The target is the bacillithiol system redox-active protein YtxJ from Chitinophagaceae.

Target sequence: MLNWISLTEIDELIRIKEKSFQKPQVLFKHSTRCGTSSLVLNRLERAKEIPEADFYFVDLIRYRNVSNKIADLFNVYHESPQVLLIKNGKCYYEESHLGIDMHELNDQIALLN

Starting minibinder sequence: NKSKKLVEEFFKAHRKIRRSKKLSDKEKRYYKKILSIIVRIYRKYRKSGDKKLLLIAMKLLKKLKEKVGI

Predicted starting complex, target first:
């Protein structure tokens, strides 16, 4: 079962970047006002094969400051919904909208291990 | 060394294809399928140690990059 860590503070991003040197860190940016975002979230939560990584949930409505910092810190254009794969302090992979898929994410993570 | 280079070049190609303004959505889906095949071959290489599989993955990525123009 996929366990989300709620990401609500900017200073947590520094810790995530540090953790990424040991374990892949996945950031999922979700808008509760967007049907596509809810569909993608549901697909991720139903995935049968969950990769070995820490999964973080960012509520874009409530925590725009965190979302803005993610884009700045990892130099990635903001999209909604969006998933980012962080390893060794860098964003190696990002995907957005209906392209977000756990099977693809699992493949990307496997390349890094 | 070759394995690490393959992984680095794979992520660069994936990012360029995803962000391409020249490729249609249909073309992007096509090239992403080829990228997925490359990952599956690479994962088989990692399990077996069969260096022929690594070489196949490298050749496929090179061919993909040539077709896309990257």
């Amino acid at each position: 079962m996929l366990n989300w860590i709620s990401l609500t503070e900017i200073d947590e991003l520094i810790r995530i970047k540090e953790k990424s040197f040991q374990k892949p860190q996945v950031l999922f940016k979700h808008s509760t006002r967007c049907g596509t975002s809810s569909l993608v979230l549901n697909r991720l939560e139903r995935a049968k094969e969950i990769p070995e990584a820490d999964f973080y949930f960012v509520d874009l409505i409530r925590y725009r400051n965190v979302s803005n910092k993610i884009a700045d810190l990892f130099n990635v254009y903001h999209e909604s919904p969006q998933v980012l794969l962080i390893k060794n302090g860098k964003c190696y992979y990002e995907e957005s909208h209906l392209g977000i898929d756990m099977h693809e994410l699992n493949d990307q993570i496997a390349l890094l291990n | 060394n070759k394995s690490k280079k393959l992984v680095e070049e794979f992520f660069k190609a994936h990012r360029k294809i995803r962000r391409s303004k020249k490729l249609s959505d249909k073309e992007k889906r096509y090239y992403k399928k080829i990228l997925s095949i490359i990952v599956r071959i690479y994962r088989k290489y990692r399990k077996s140690g069969d260096k022929k599989l690594l070489l196949i993955a490298m050749k496929l990525l090179k061919k993909l990059k040539e077709k896309v123009g990257i």

Every structure and binding outcome here is a computed prediction, with no measurement behind it.

Problem: The starting design serves as the parent sequence until a variant outperforms it. Binder Glu9, in the first helix, has no lasting contact with the target. Does E9Q improve predicted recognition?

Solution: No, predicted recognition is about the same, and the swap is not kept. Gln9 also stays clear of the target, which probably explains why losing the charge matters little.

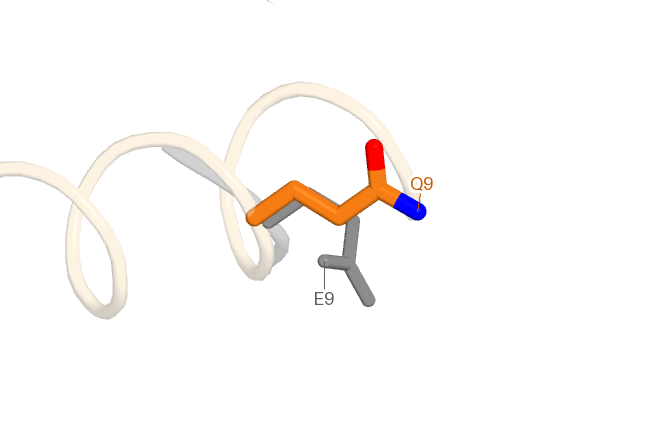
E9Q, with the old side chain in gray and the new in orange; target residues, blue in these close-ups, are too distant to be drawn here. Each close-up shows one of several predicted models, with close polar atoms joined by dashes; the discussion ignores those that don't recur across predictions.

Problem: Binder Phe11, in the first helix, rests against target Tyr92, Gln108, Leu111 and Leu112. Is F11N bad news for predicted binding?

Solution: Yes, predicted binding suffers. The variant cannot be placed reliably on the target. Small, polar asparagine is probably a poor substitute for a ring that covers a largely hydrophobic patch.

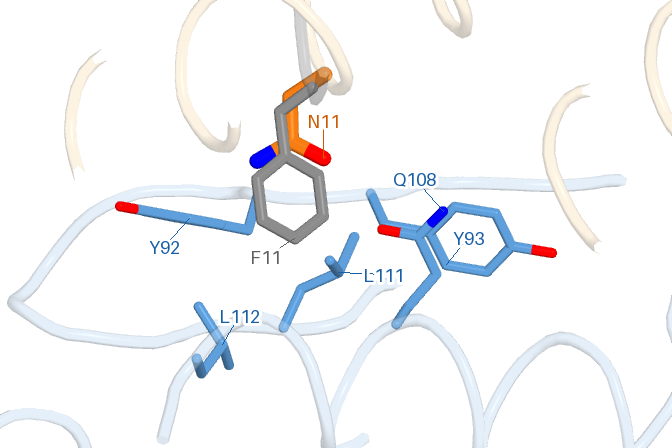
F11N with target Tyr92, Tyr93, Gln108, Leu111 and Leu112.

Problem: Binder Ser36, in the second helix, only grazes target Asp107, while Glu9 has no steady partner. Is a variant with E9Q and S36R predicted to bind more tightly than the parent sequence?

Solution: No, predicted binding is essentially unchanged, and neither swap is kept. Neither new residue holds a contact. Although the nearby target surface is acidic, adding a positive charge does not guarantee a salt bridge.

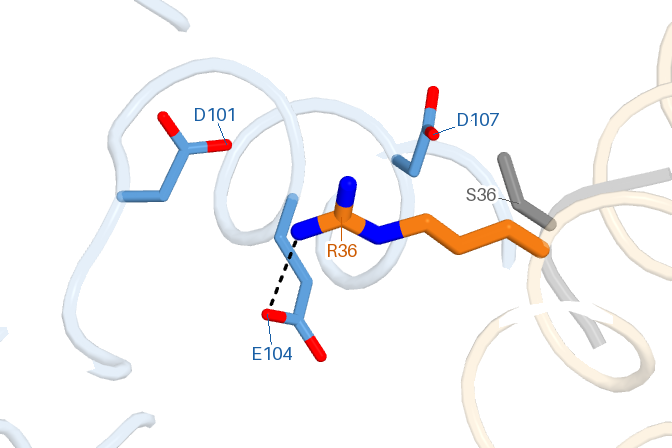
S36R with target Asp101, Glu104 and Asp107.

Problem: Binder Phe10, in the first helix, lies against target Leu111. Binder Val39, in the second, meets the same leucine and Asp107. Would F10Y and V39M together be worth keeping?

Solution: No, predicted binding declines, and no dependable binding geometry emerges. The added hydroxyl or the longer methionine may crowd Leu111, but this variant cannot separate their effects.

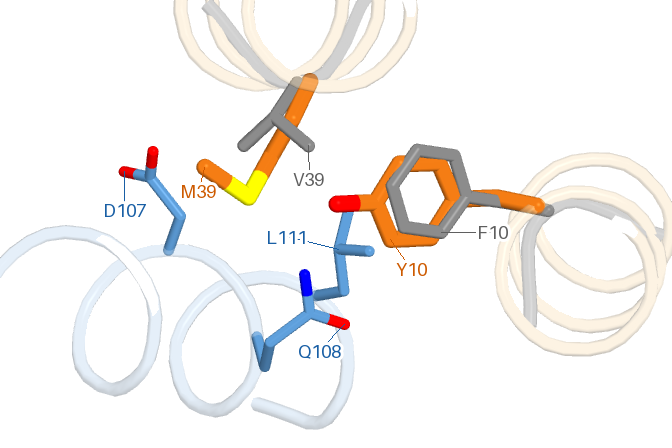
F10Y and V39M overlaid on the parent's pose, with target Asp107, Gln108 and Leu111.

Problem: Binder Val7, in the first helix, also touches target Leu111. Is V7I tolerated without loss of predicted affinity?

Solution: Yes, predicted affinity holds about level, though without a gain the parent sequence keeps valine. Ile7 maintains the Leu111 contact, suggesting room for a slightly larger branched, hydrophobic side chain.

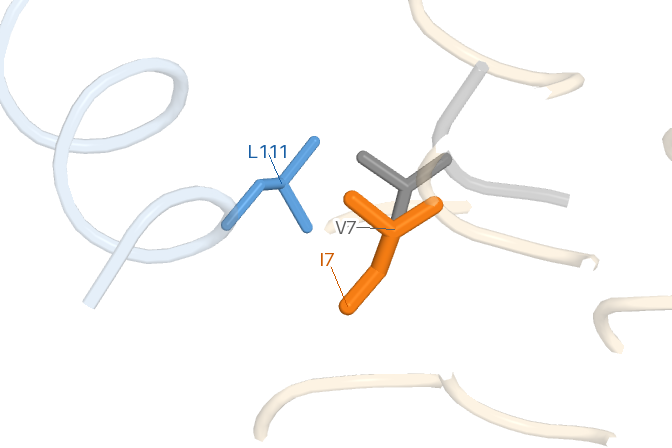
V7I with target Leu111.

Problem: Binder Arg19, in the first helix, forms a salt bridge with target Glu94. Binder Lys32, in the second, pairs with Glu95 and Glu104. Do R19F and K32H improve predicted recognition?

Solution: No, predicted recognition worsens, and the binder's placement becomes uncertain. Phenylalanine is uncharged and histidine mostly so, which likely weakens the attraction to these glutamates. Either swap could be responsible.

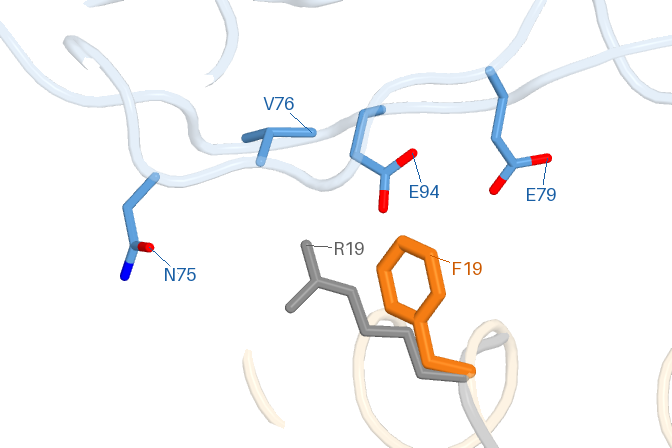
R19F overlaid on the parent's pose, with target Asn75, Val76, Glu79 and Glu94.

Problem: Binder Val39 sits against Asp107 and Leu111 on the target's helix. Is V39H bad news for predicted binding?

Solution: Yes, predicted binding suffers, with no convincing docked arrangement. A polar ring probably fits poorly where compact valine meets the leucine. Together with the earlier variant containing methionine, this suggests that the site prefers a small nonpolar residue.

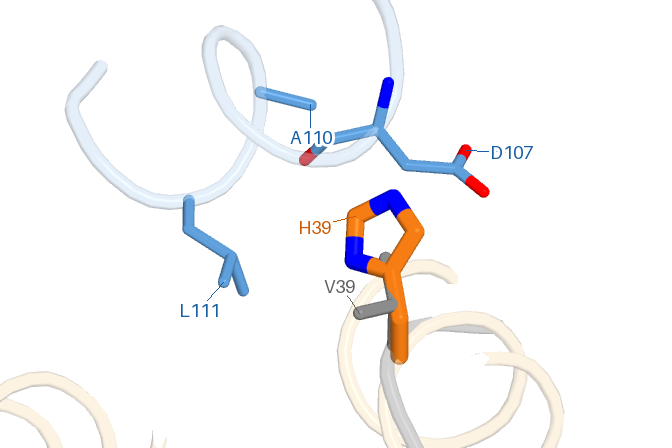
V39H overlaid on the parent's pose, with target Asp107, Ala110 and Leu111.

Problem: Binder Glu8, in the first helix, brushes target Tyr92, while Phe11 nestles among Tyr92, Gln108, Leu111 and Leu112. Is the variant with E8M and F11W expected to bind more tightly than the parent sequence?

Solution: No, predicted binding is weaker, and the model is too uncertain to assign new contacts. Tryptophan may be too bulky for the space phenylalanine fills, although a cost from Met8 cannot be excluded.

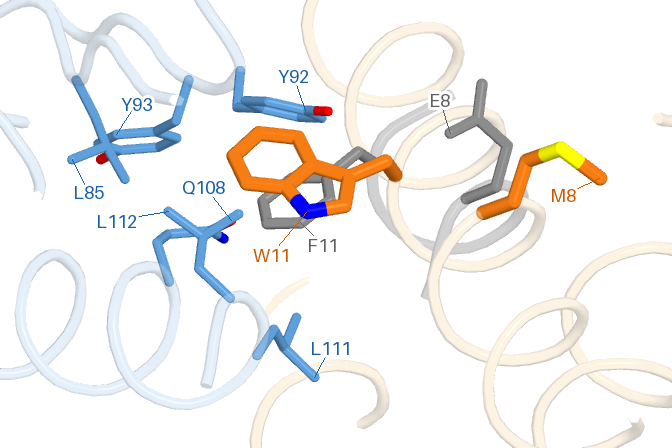
E8M and F11W with target Leu85, Tyr92, Tyr93, Gln108, Leu111 and Leu112.

Problem: Binder Phe10 leans on target Leu111. If F10W were adopted, would it be worth keeping for binding?

Solution: No, predicted binding declines, and the variant finds no reliable position on the target. This single swap suggests that extra bulk is unwelcome beside Leu111, consistent with the earlier variant containing Tyr10.

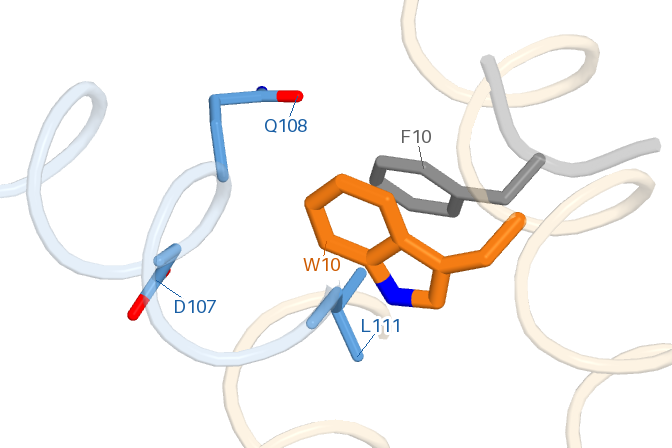
F10W with target Asp107, Gln108 and Leu111.

Problem: Binder Lys32 bridges to target Glu95 and Glu104. Is K32F tolerated without loss of predicted affinity?

Solution: No, predicted affinity drops, and the binding arrangement is left in doubt. A nonpolar ring cannot pair with carboxylates, so the lost charge is the likely cause. The same reasoning fits the variant containing His32.

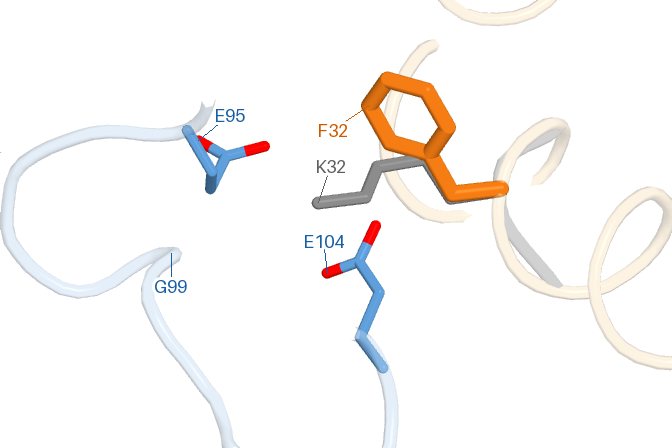
K32F overlaid on the parent's pose, with target Glu95, Gly99 and Glu104.

Problem: Binder Arg18, in the first helix, forms salt bridges with target Glu79, Glu94 and Glu95. It also lies along the latter two and hydrogen-bonds to Ser96 and the Glu94 backbone. Binder Ser36 skims Asp107. Do R18K and S36R improve predicted recognition?

Solution: Yes, predicted recognition improves, and both swaps enter the parent sequence. Lys18 gives up the Glu95 salt bridge and the backbone hydrogen bond but retains the rest, while Arg36 just reaches target Glu104. Elsewhere, binder Arg19 settles against target Tyr77 and hydrogen-bonds to its backbone, and binder Lys32 lets go of Glu104.

The slimmer lysine may allow its neighbor to fit better. S36R brought no gain earlier, which hints at a role for Lys18, but the swaps could depend on each other.

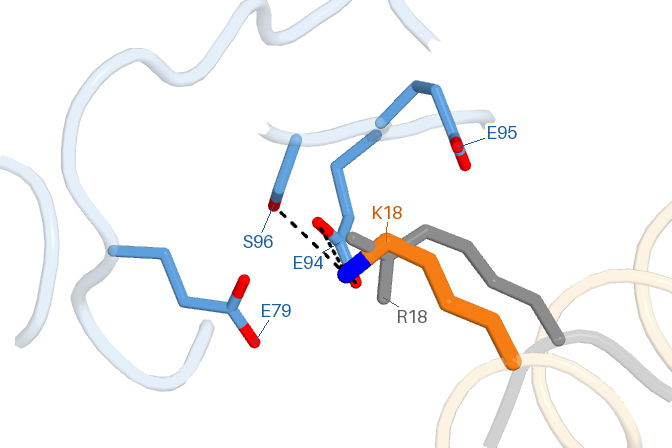
R18K with target Glu79, Glu94, Glu95 and Ser96.

Problem: Binder Val68, in the third helix, makes no persistent contact with the target. Is V68A bad news for predicted binding?

Solution: No, the prediction is neutral, and valine stays. Ala68 is likewise away from the interface, so trimming this side chain probably removes nothing the target uses.

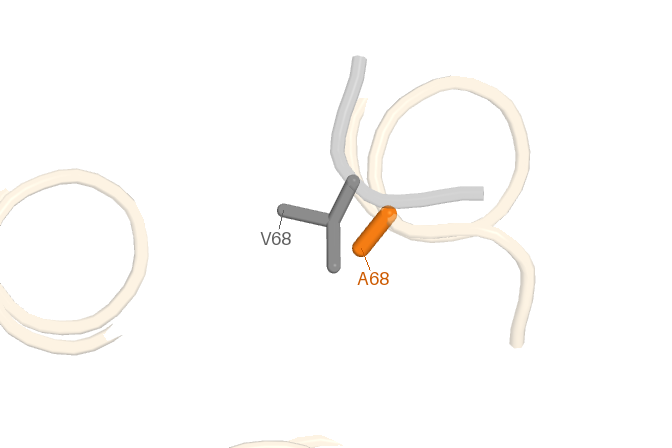
V68A, with no target residue near enough to be drawn.

Problem: Binder Lys18 pairs with target Glu79 and Glu94 and also contacts Glu95 and Ser96. Binder Arg46, in the second helix, hydrogen-bonds to the backbone of target Asn113. Is the variant with K18R and R46Q predicted to bind more tightly than the parent sequence?

Solution: No, predicted binding is weaker. Arg18 recovers the Glu95 salt bridge and the Glu94 backbone bond, while Gln46 bonds to the backbone of target Ala110 instead of Asn113. The contacts do not readily explain the decline, and either swap may contribute.

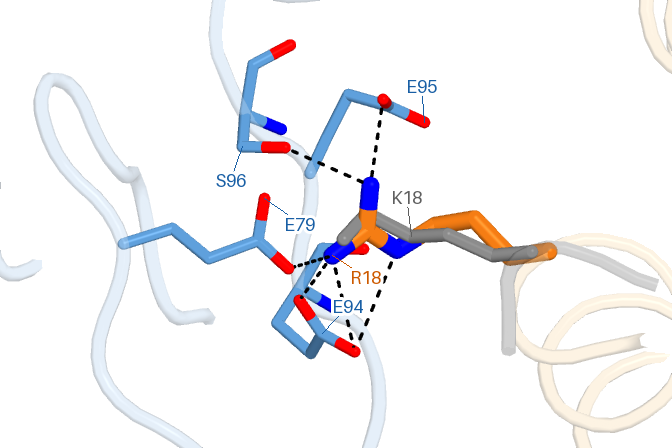
K18R with target Glu79, Glu94, Glu95 and Ser96.

Problem: Binder Val7 touches target Leu111, and binder Lys18 engages Glu79, Glu94, Glu95 and Ser96. Would V7A and K18R together be worth keeping?

Solution: No, predicted binding declines sharply, and no trustworthy placement remains. Alanine may be too short to cover Leu111 as valine and isoleucine do. Arg18 docked in other variants, which casts suspicion on Ala7 without isolating it.

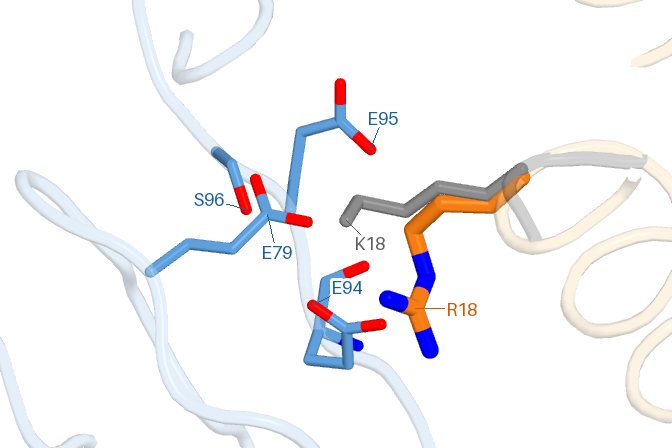
K18R overlaid on the parent's pose, with target Glu79, Glu94, Glu95 and Ser96.

Problem: In the current parent sequence, Phe11 contacts target Tyr92, Tyr93, Gln108, Leu111 and Leu112. Binder His14, a helical turn along, rests on Tyr93. Are F11T and H14N tolerated without loss of predicted affinity?

Solution: No, predicted affinity falls steeply, and the complex is poorly defined. Both swaps replace rings with smaller polar groups, probably leaving the tyrosines and leucines less well covered. Their separate costs are unknown.

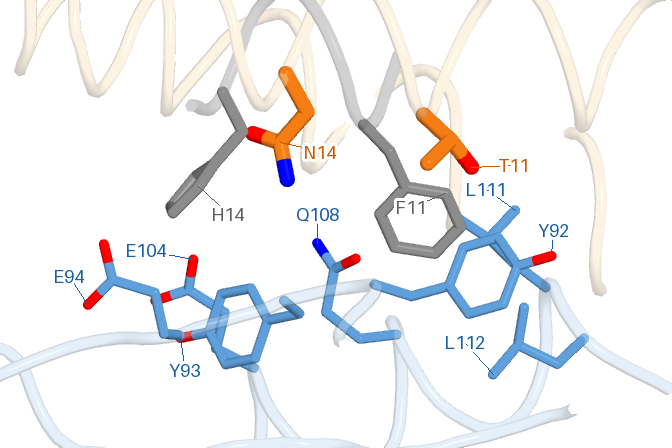
F11T and H14N with target Tyr92, Tyr93, Glu94, Glu104, Gln108, Leu111 and Leu112.

Problem: Binder His14 lies against Tyr93 on the target's strand. Does H14E improve predicted recognition?

Solution: No, predicted recognition is far worse, with no credible docking. Glutamate removes the ring and brings a negative charge near target Glu94, Glu95 and Glu104. Lost packing and repulsion are both plausible causes.

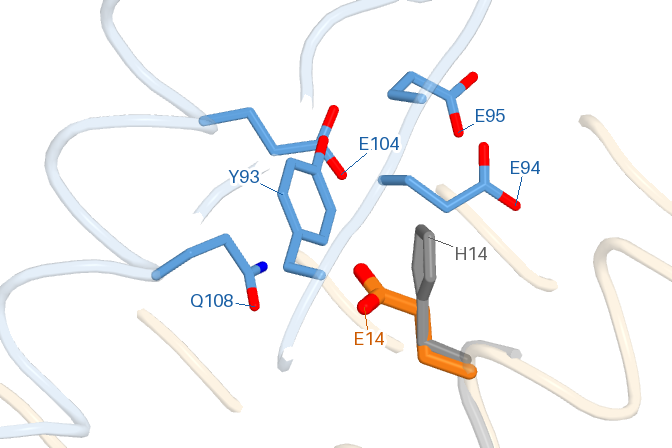
H14E overlaid on the parent's pose, with target Tyr93, Glu94, Glu95, Glu104 and Gln108.

Problem: Binder Phe10 now touches target Gln108 as well as Leu111. Is F10L bad news for predicted binding?

Solution: No, good news: predicted binding rises greatly, and F10L joins the parent sequence. Leu10 keeps the Leu111 contact, while both it and binder Phe11 come away from Gln108. Binder His14 gains a hydrogen bond to the target's Glu94 backbone, and binder Arg36 settles against Glu104. A smaller hydrophobic residue probably lets the binder seat better, which also fits the declines in variants with tyrosine or tryptophan here.

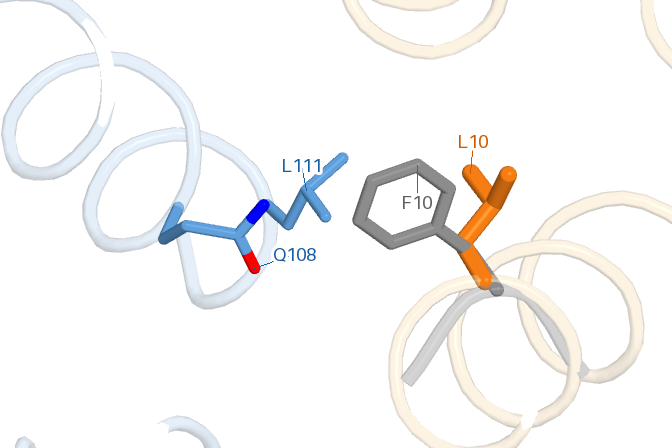
F10L with target Gln108 and Leu111.

Problem: Binder Phe11 fits against target Tyr92, Tyr93, Leu111 and Leu112. Binder Arg36 lies along Glu104 and forms salt bridges with it and Asp101. Is the variant with F11L and R36K predicted to bind more tightly than the parent sequence?

Solution: No, predicted binding is far weaker. Leu11 reaches only Tyr92, and Lys36 keeps Glu104 but loses Asp101. Leucine seems too small to span this patch, and lysine may lack arginine's reach, so both could contribute.

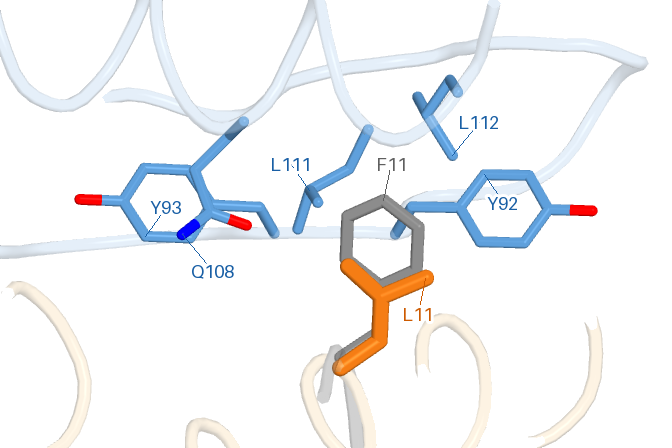
F11L with target Tyr92, Tyr93, Gln108, Leu111 and Leu112.

The best design overall carries F10L, R18K and S36R. It is predicted to bind far better than the starting design, with a confidently modelled interface.

Final sequence: NKSKKLVEELFKAHRKIKRSKKLSDKEKRYYKKILRIIVRIYRKYRKSGDKKLLLIAMKLLKKLKEKVGI

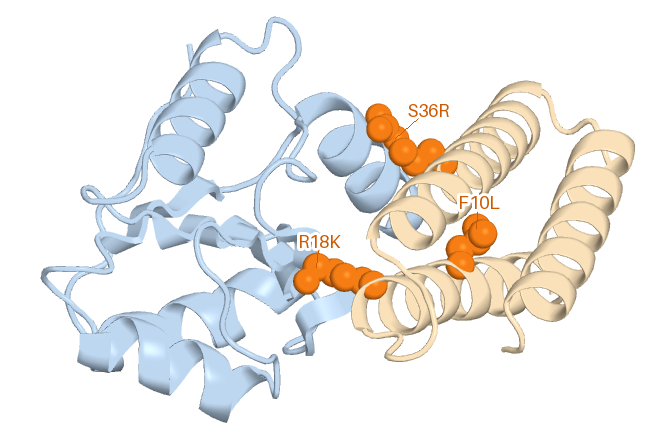
The whole final complex, with the target in pale blue, the binder in pale orange and the side chains that differ from the start as orange spheres.

The predictions favor a closely fitted hydrophobic cluster around target Leu111, built from binder positions 7, 10, 11, 39 and 42. Valine or isoleucine suits position 7, leucine position 10 and valine position 39, with the untested Tyr42 alongside. Phenylalanine is favored at position 11, where it spans target Tyr92, Tyr93, Leu111 and Leu112. Every variant replacing it fares worse, although only asparagine is tested alone. Histidine at position 14 supplies both a ring against Tyr93 and a hydrogen bond to the Glu94 backbone.

Around this cluster, the predictions favor positive side chains facing the target's acidic residues. Binder Lys18 and Arg19 meet Glu79 and Glu94, Lys32 meets Glu95, and Arg36 meets Asp101 and Glu104. Binder Arg40 and Arg43, neither of them varied, pair with Asp107, while Arg46 bonds to the Asn113 backbone. The preferences for Lys18, Arg19, Arg36 and Arg46 rest on paired swaps and are less certain.

The predictions argue against a larger ring at position 10, a small polar residue at 11, a negative charge at 14, a nonpolar ring at 32 and a polar ring at 39, and more tentatively against shortening position 7. The swaps tried away from the interface, at positions 9 and 68, offer no predicted gain.